Client: The target is a bacterial dinitrogenase iron-molybdenum cofactor biosynthesis domain-containing protein.

Target sequence: MRKEKIAVPTNNPGGLAAERSDHFGHCDTYTVVDIVDGVIARTETANNNGHEEGGCLVPVRKLGELGVEAILVGGIGTRPLQGFAEQGIEVFFAPKALFPDAGSAVDGLLPSKFTVSV

Starting antibody Fv: VH: QVQLQESGPGLVKPSETLSLTCAVSGYSISSEYLWGWIRQPPGKGLEWIGSIYGGEFIFYNPSLKSRVTISVDTSKNQFSLKLSSVTAADTAVYYCAGMGGSSRGFSNWGQGTLVTVSS VL: QSVLTQPPSVSAAPGQKVTISCSGSSSRFLFLYLSWYQQLPGTAPKKLIYDNNKRPSGIPDRFSGSKSGTSATLGITGLQTGDEADYYCGTLKSGIRVVFGGGTKLEIK

Structure prediction before any mutation:
């Protein structure tokens, strides 16, 4: 059984139909998607205080504490990218212009993450 | 209006490198557009080879990735395909095409160029 | 095998209606933006439908698209002999990848 937890920066109210945020760290919410054997099993939202201080690494630590394994972004700076790597979080490119909602972005994640592991 | 045109040799010898260029006119290759290479063996379906987004980010079909290089020349508004170590199975019509965010799906296609792999 | 499955061929008489299916294998199919392409013999593909059910300018409304569950459908009404072509569904996946269905040959009899 393969389990994965993926974050998508989204506008309120979050969820799979929610519009993607323009920025990974200044989003309204993170839509957190649990995937089991390549199937979406659960979707949750986590509020974000992306304009708060602590800089761009506060969201990185929060997602790490939630056990997120990957994040889908339309763009990201060098410092947060390095911070995600330090937390063991993969960063996938999913531009908002091509993947406007969280569901469409999650569905396109690499097939190797969704193949059955034995 | 956006126009695409493929160019390159129509005949390539086995084990050599297939090389094609797509010239884009009417739109900047650096725009938020996905520019792709798609091929079609005679009598077969469409196969995506790879793409470049925004003139910068390059993505490949995993089944071809070890043999494919896509490059861009923003000063000429062109992008190119190289496919190494070709065999007869690489004989196909090669298309370049473009896809924008407001109407997903390749809306702009070149006319296609047949590349035959033969000795 | 393609992630998107289409029947190899369909046939219908002039003036009739036909549907062409495009099936995915997972619940995530619901979130894909599907496109449909017509390829007349000897020509480049032409986009008929984008974003599941939208028609580009110049495509007549007898071409329609729909998607539900793990399946998408191209509908063609008022079939004409000029509709005889190969039809492909396609989708853009994040990460990024482009996937086409295997194609469906429409025969007008």

Consultant: Every structure and outcome here comes from a prediction, with no binding measured.

Client: Numbering sequentially along the heavy chain (HC) and light chain (LC), the first step is HC F57Q with LC F29M/S94N. Would this variant be predicted to improve our hit?

Consultant: No, it is a predicted setback, so the start remains the running best. Originally, HC F57 rests on target F93, LC F29 grazes target D107, and LC S94 hydrogen-bonds to the target backbone at A105, G108 and L109. The variant cannot be placed reliably, and no single mutation can be blamed.

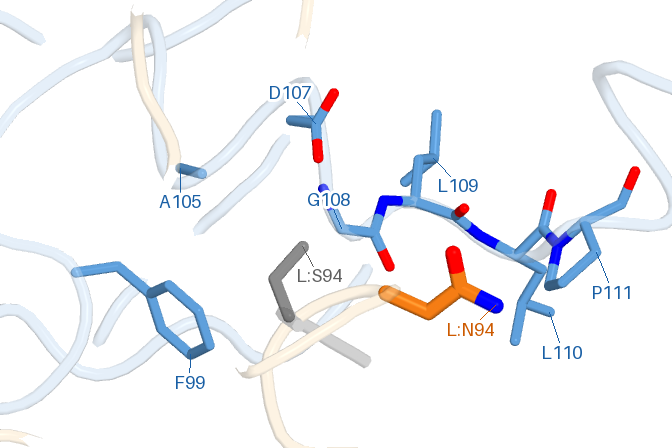
LC S94N is laid onto the earlier pose, with the old side chain gray, the new one orange, and target residues including A105, G108 and L109 blue. These views use one predicted model apiece and draw its polar contacts as dashes; only those that persist from model to model count as bonds in the text.

Client: Is HC Y53V/R104Y with LC K93N likely to make the binder stickier?

Consultant: No, it is predicted to be less sticky and is dropped. In the running best, HC Y53 covers target F93, P95 and L98, HC R104 meets target L98 and P100, and LC K93 touches target G108. The new contacts are uncertain, and the three effects cannot be separated.

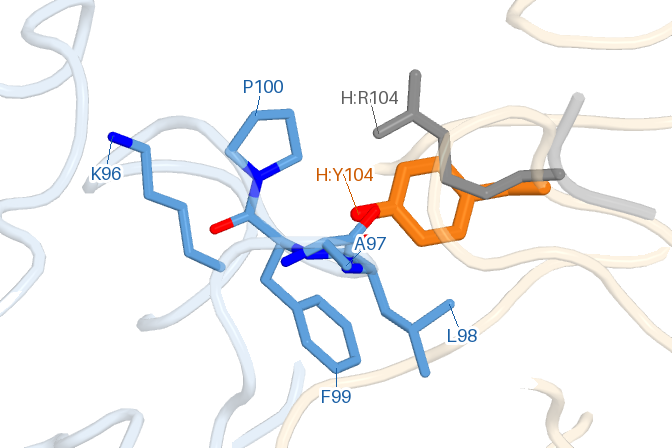
HC R104Y is overlaid on the earlier pose near target L98 and P100.

Client: Does LC L32P give better predicted affinity than the running best has?

Consultant: No, predicted affinity is about equal, so leucine stays. LC L32 lies against target D107. Proline restricts the loop's backbone, but without a dependable pose its contacts are unknown.

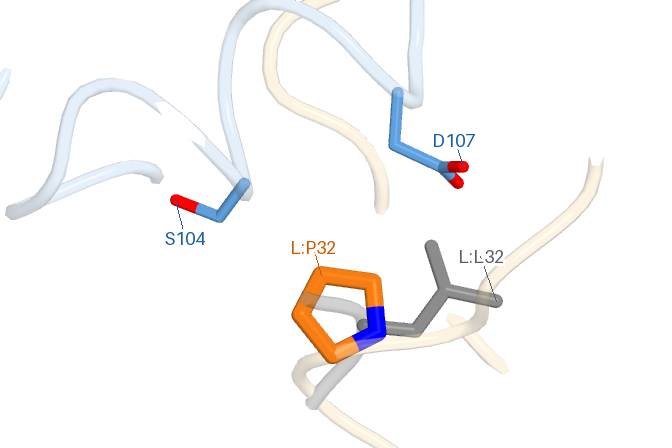
LC L32P is overlaid on the earlier pose beside target S104 and D107.

Client: Would swapping the running best for LC F29Y/L32P/G95Q improve our hit?

Consultant: Yes, it is a predicted improvement and becomes the running best. The pose shifts. LC Y29 meets target P111, where phenylalanine only brushed D107. LC P32 extends leucine's contact with target D107 to F99, S104 and G108. LC Q95 trades glycine's backbone hydrogen bond to target F93 for packing against F92 and L109. Meanwhile, HC R104 leaves target P100, and LC F31 leaves target L16 and G103. Proline alone makes little difference, so the gain presumably needs at least one of the other mutations.

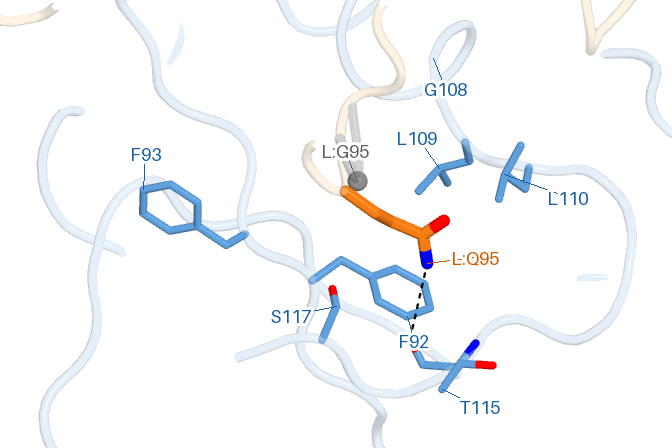
LC G95Q is shown with target F92, F93 and L109.

Client: Is LC P32L/L92I/Q95G likely to make the binder stickier?

Consultant: No, it is expected to be less sticky, and the running best stands. LC L32 falls back to target D107 alone, LC I92 keeps target F99 but loses L98, and LC G95 regains its backbone bond to target F93 while giving up F92 and L109. The pose moves, and LC Y29 loses target P111. Reduced packing is a plausible cause, though no mutation is isolated.

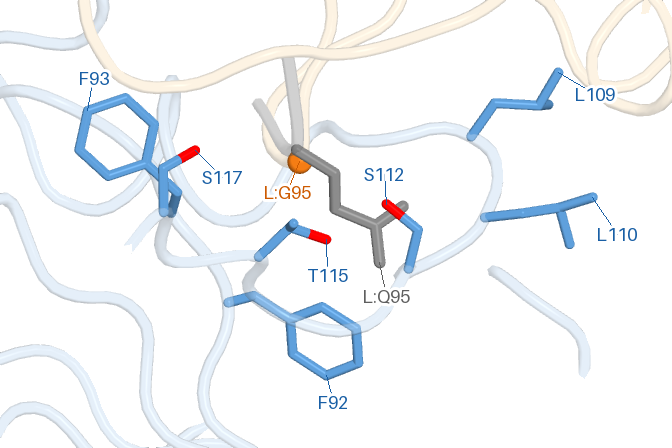
LC Q95G is shown near target F92, F93 and L109.

Client: Does LC K93L give better affinity than the running best?

Consultant: No, computed affinity is poorer, so lysine stays. LC K93 lies against target G108 and L110, while leucine touches G108 and P111. LC Q95 even gains a backbone bond to target F93, so the contacts explain little. Losing a positive charge near the acidic target D107 may matter.

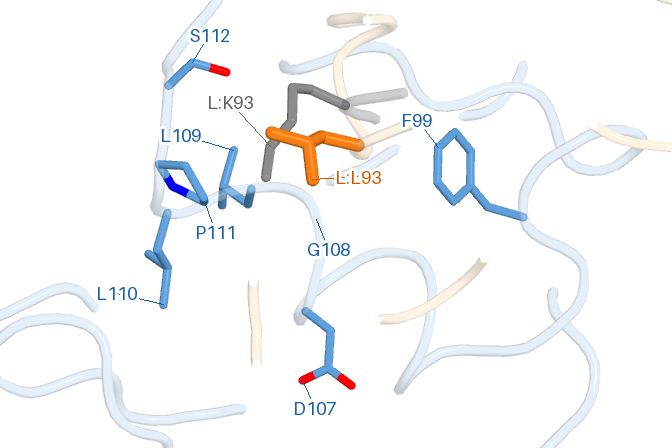
LC K93L is shown among target D107, G108, L110 and P111.

Client: Would switching to LC I96Y improve our hit?

Consultant: No, the prediction is a large setback, and the mutation is discarded. LC I96 sits against target P95, whereas the tyrosine variant has no trustworthy pose. Its large, polar-tipped ring may not fit this nonpolar spot.

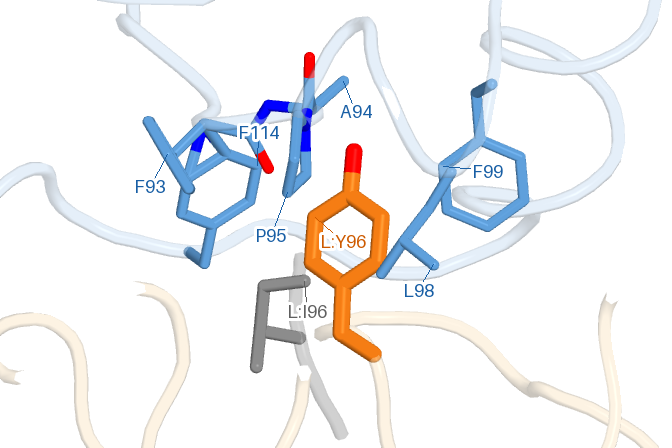
LC I96Y is shown with target F93, P95 and L98.

Client: Is LC S94V likely to make the binder stickier?

Consultant: Yes, it is predicted to be stickier and is carried forward. Serine's side-chain hydrogen bonds to the target backbone at A105, G108 and L109 disappear, but the bond between backbones at G108 survives. Valine keeps touching target F99 and G108 and adds F92, A94, L109 and V116, suggesting that this pocket prefers nonpolar packing to a hydroxyl. Nearby, LC K93 gains a hydrogen bond to the backbone of target D107, and LC Q95 bonds to that of target F93 while leaving L109.

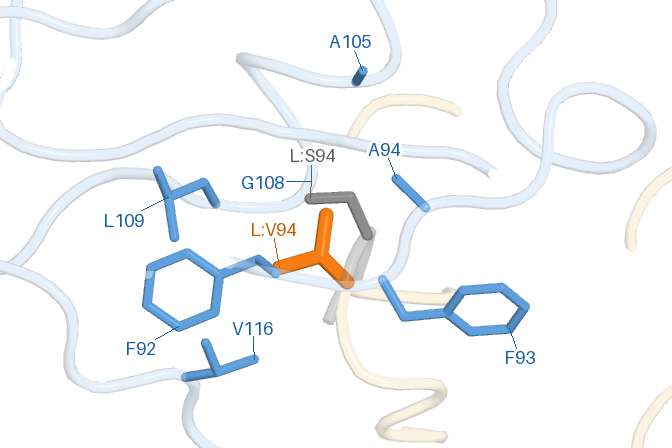
LC S94V is shown among target F92, A94, G108, L109 and V116.

Client: Does LC K93E give better affinity than the running best?

Consultant: No, modelled affinity is far poorer, so lysine is retained. LC K93 hydrogen-bonds to the backbone of target D107 and L110. Glutamate instead touches target P111 and bonds to S112, while LC P32 loses target F99 and S104. A carboxylate cannot donate hydrogen bonds to backbone carbonyls and may be repelled by target D107, which could explain the loss.

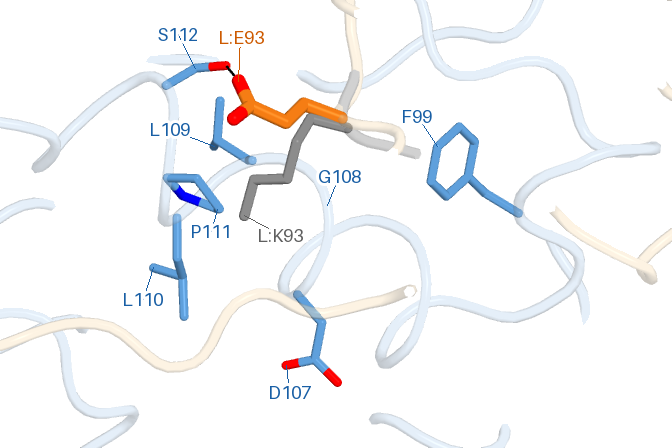
LC K93E is shown with target D107, L110, P111 and S112.

Client: Would replacing the running best with HC Y53N improve our hit?

Consultant: No, it is a large predicted setback, and tyrosine stays. The HC Y53 ring spans target F93, P95 and L98. The variant's placement is unresolved, but a small, polar asparagine probably cannot cover that hydrophobic patch.

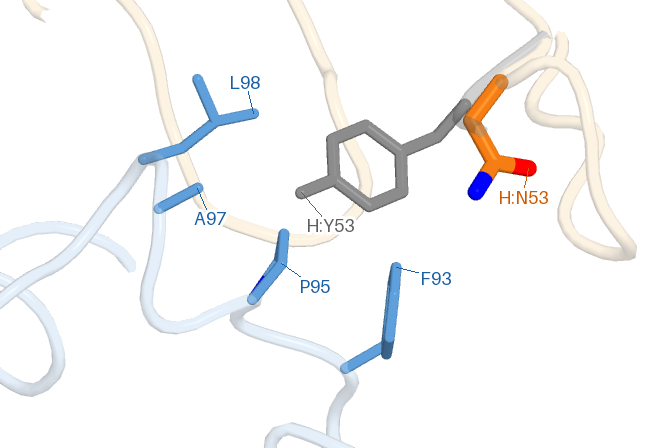
HC Y53N is overlaid on the earlier pose by target F93, P95 and L98.

Client: Is LC I96L likely to make the binder stickier?

Consultant: Yes, it is expected to be stickier and becomes the running best. Both side chains touch target F93 and P95, and the added contact lies elsewhere, between HC L34 and target L98. Moving the side chain's branch may let the surfaces settle together without tyrosine's bulk, though the local contacts do not show why.

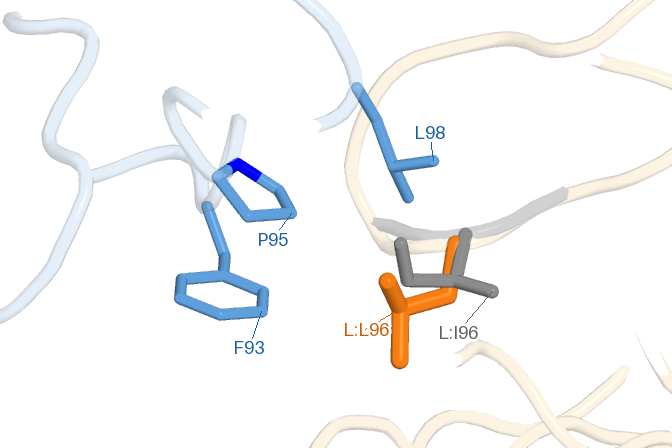
LC I96L is shown beside target F93, P95 and L98.

Client: Does HC Y53W with LC F31R/K93S give better affinity?

Consultant: No, predicted affinity is far poorer, and none is kept. HC W53 adds target A97 to tyrosine's contacts, and LC R31 adds a salt bridge to target D107, which phenylalanine simply touched. However, LC S93 loses lysine's hydrogen bonds and only skims target F99 and G108, while HC L34 loses target L98. The other mutations of LC K93 make serine a suspect, but this step does not isolate it.

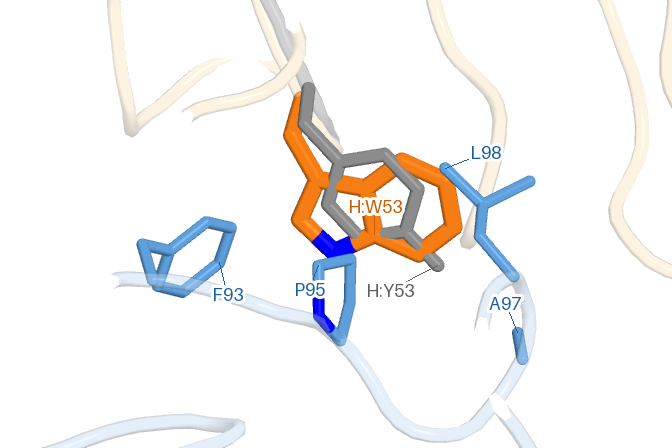
HC Y53W is shown with target F93, P95, A97 and L98.

Client: Would moving to LC L92F improve our hit?

Consultant: No, it is predicted to be a lateral change, so leucine remains. LC L92 touches target L98 and F99, while phenylalanine keeps only L98. LC Y33 gains target P100 and LC V94 loses target A94, so the changes may roughly cancel.

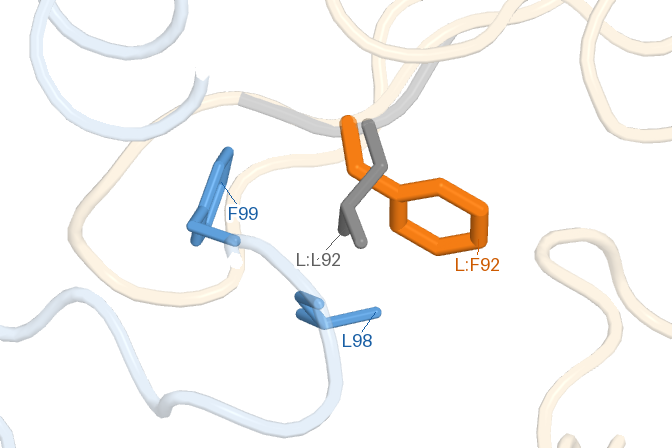
LC L92F is shown next to target L98 and F99.

Client: Is HC F59Y likely to make the binder stickier?

Consultant: No, predicted binding is essentially unchanged, and phenylalanine stays. Either ring rests on target F93, although tyrosine loses V118. The hydroxyl appears to add nothing useful.

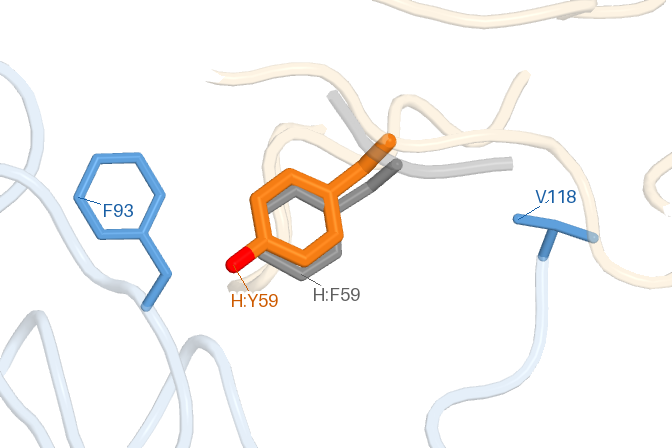
HC F59Y is shown with target F93 and V118.

Client: Does LC Q95I give better affinity than the running best?

Consultant: No, computed affinity is far poorer, so glutamine is kept. LC Q95 packs against target F92 and F93 and bonds to the F93 backbone through both its own backbone and its side chain. Isoleucine retains only the bond between backbones. LC K93 also loses its bond to target L110, and HC L34 leaves target L98. Glutamine's reach and amide seem to matter more here than hydrophobicity.

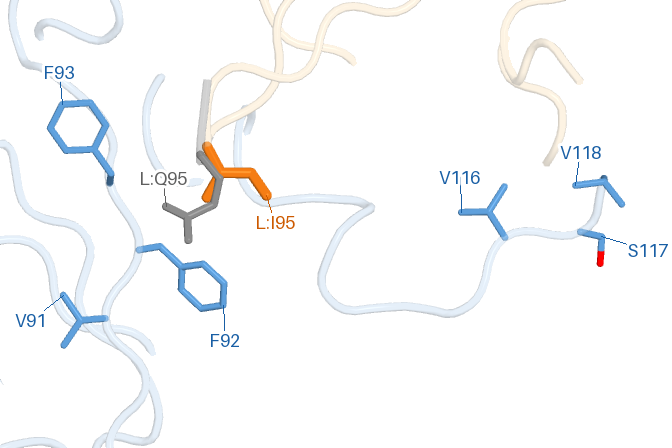
LC Q95I is shown near target F92, F93 and V116.

Client: Which design comes out best overall?

Consultant: The one carrying LC F29Y/L32P/S94V/G95Q/I96L, with HC unchanged. It is predicted to bind far better than the start, and its interface is modelled with confidence.

Final sequence: VH: QVQLQESGPGLVKPSETLSLTCAVSGYSISSEYLWGWIRQPPGKGLEWIGSIYGGEFIFYNPSLKSRVTISVDTSKNQFSLKLSSVTAADTAVYYCAGMGGSSRGFSNWGQGTLVTVSS VL: QSVLTQPPSVSAAPGQKVTISCSGSSSRYLFPYLSWYQQLPGTAPKKLIYDNNKRPSGIPDRFSGSKSGTSATLGITGLQTGDEADYYCGTLKVQLRVVFGGGTKLEIK

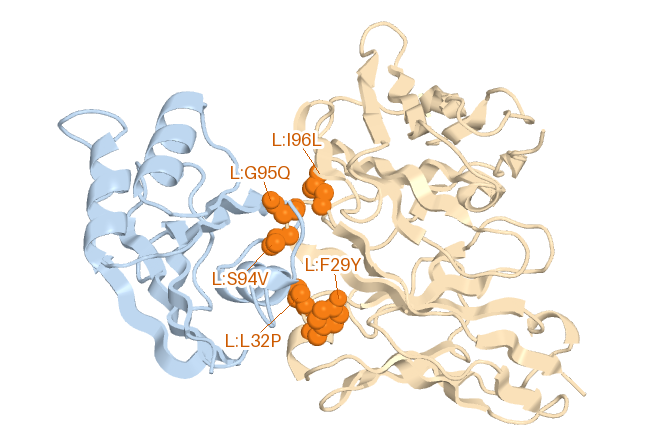
The whole final complex shows the target in pale blue and the binder in pale orange, with side chains that differ from the start as orange spheres.

Client: What does this target want from a binder?

Consultant: The predictions favor nonpolar packing alongside hydrogen bonds to the target's backbone, much of it from the third LC loop. They prefer a long, positive donor at LC K93 by target D107 and L110, a compact hydrophobe at LC V94, an amide at LC Q95 by target F93, and aliphatic LC L96 against target F93 and P95. They also favor keeping aromatic HC Y53 over target F93, P95 and L98. LC Y29 and P32 are supported only as part of a combination, while LC L92F and HC F59Y are tolerated without gain.

The predictions argue against replacing LC K93, especially with an acid, and against tyrosine at LC 96, isoleucine at LC 95 or a small polar residue at HC 53.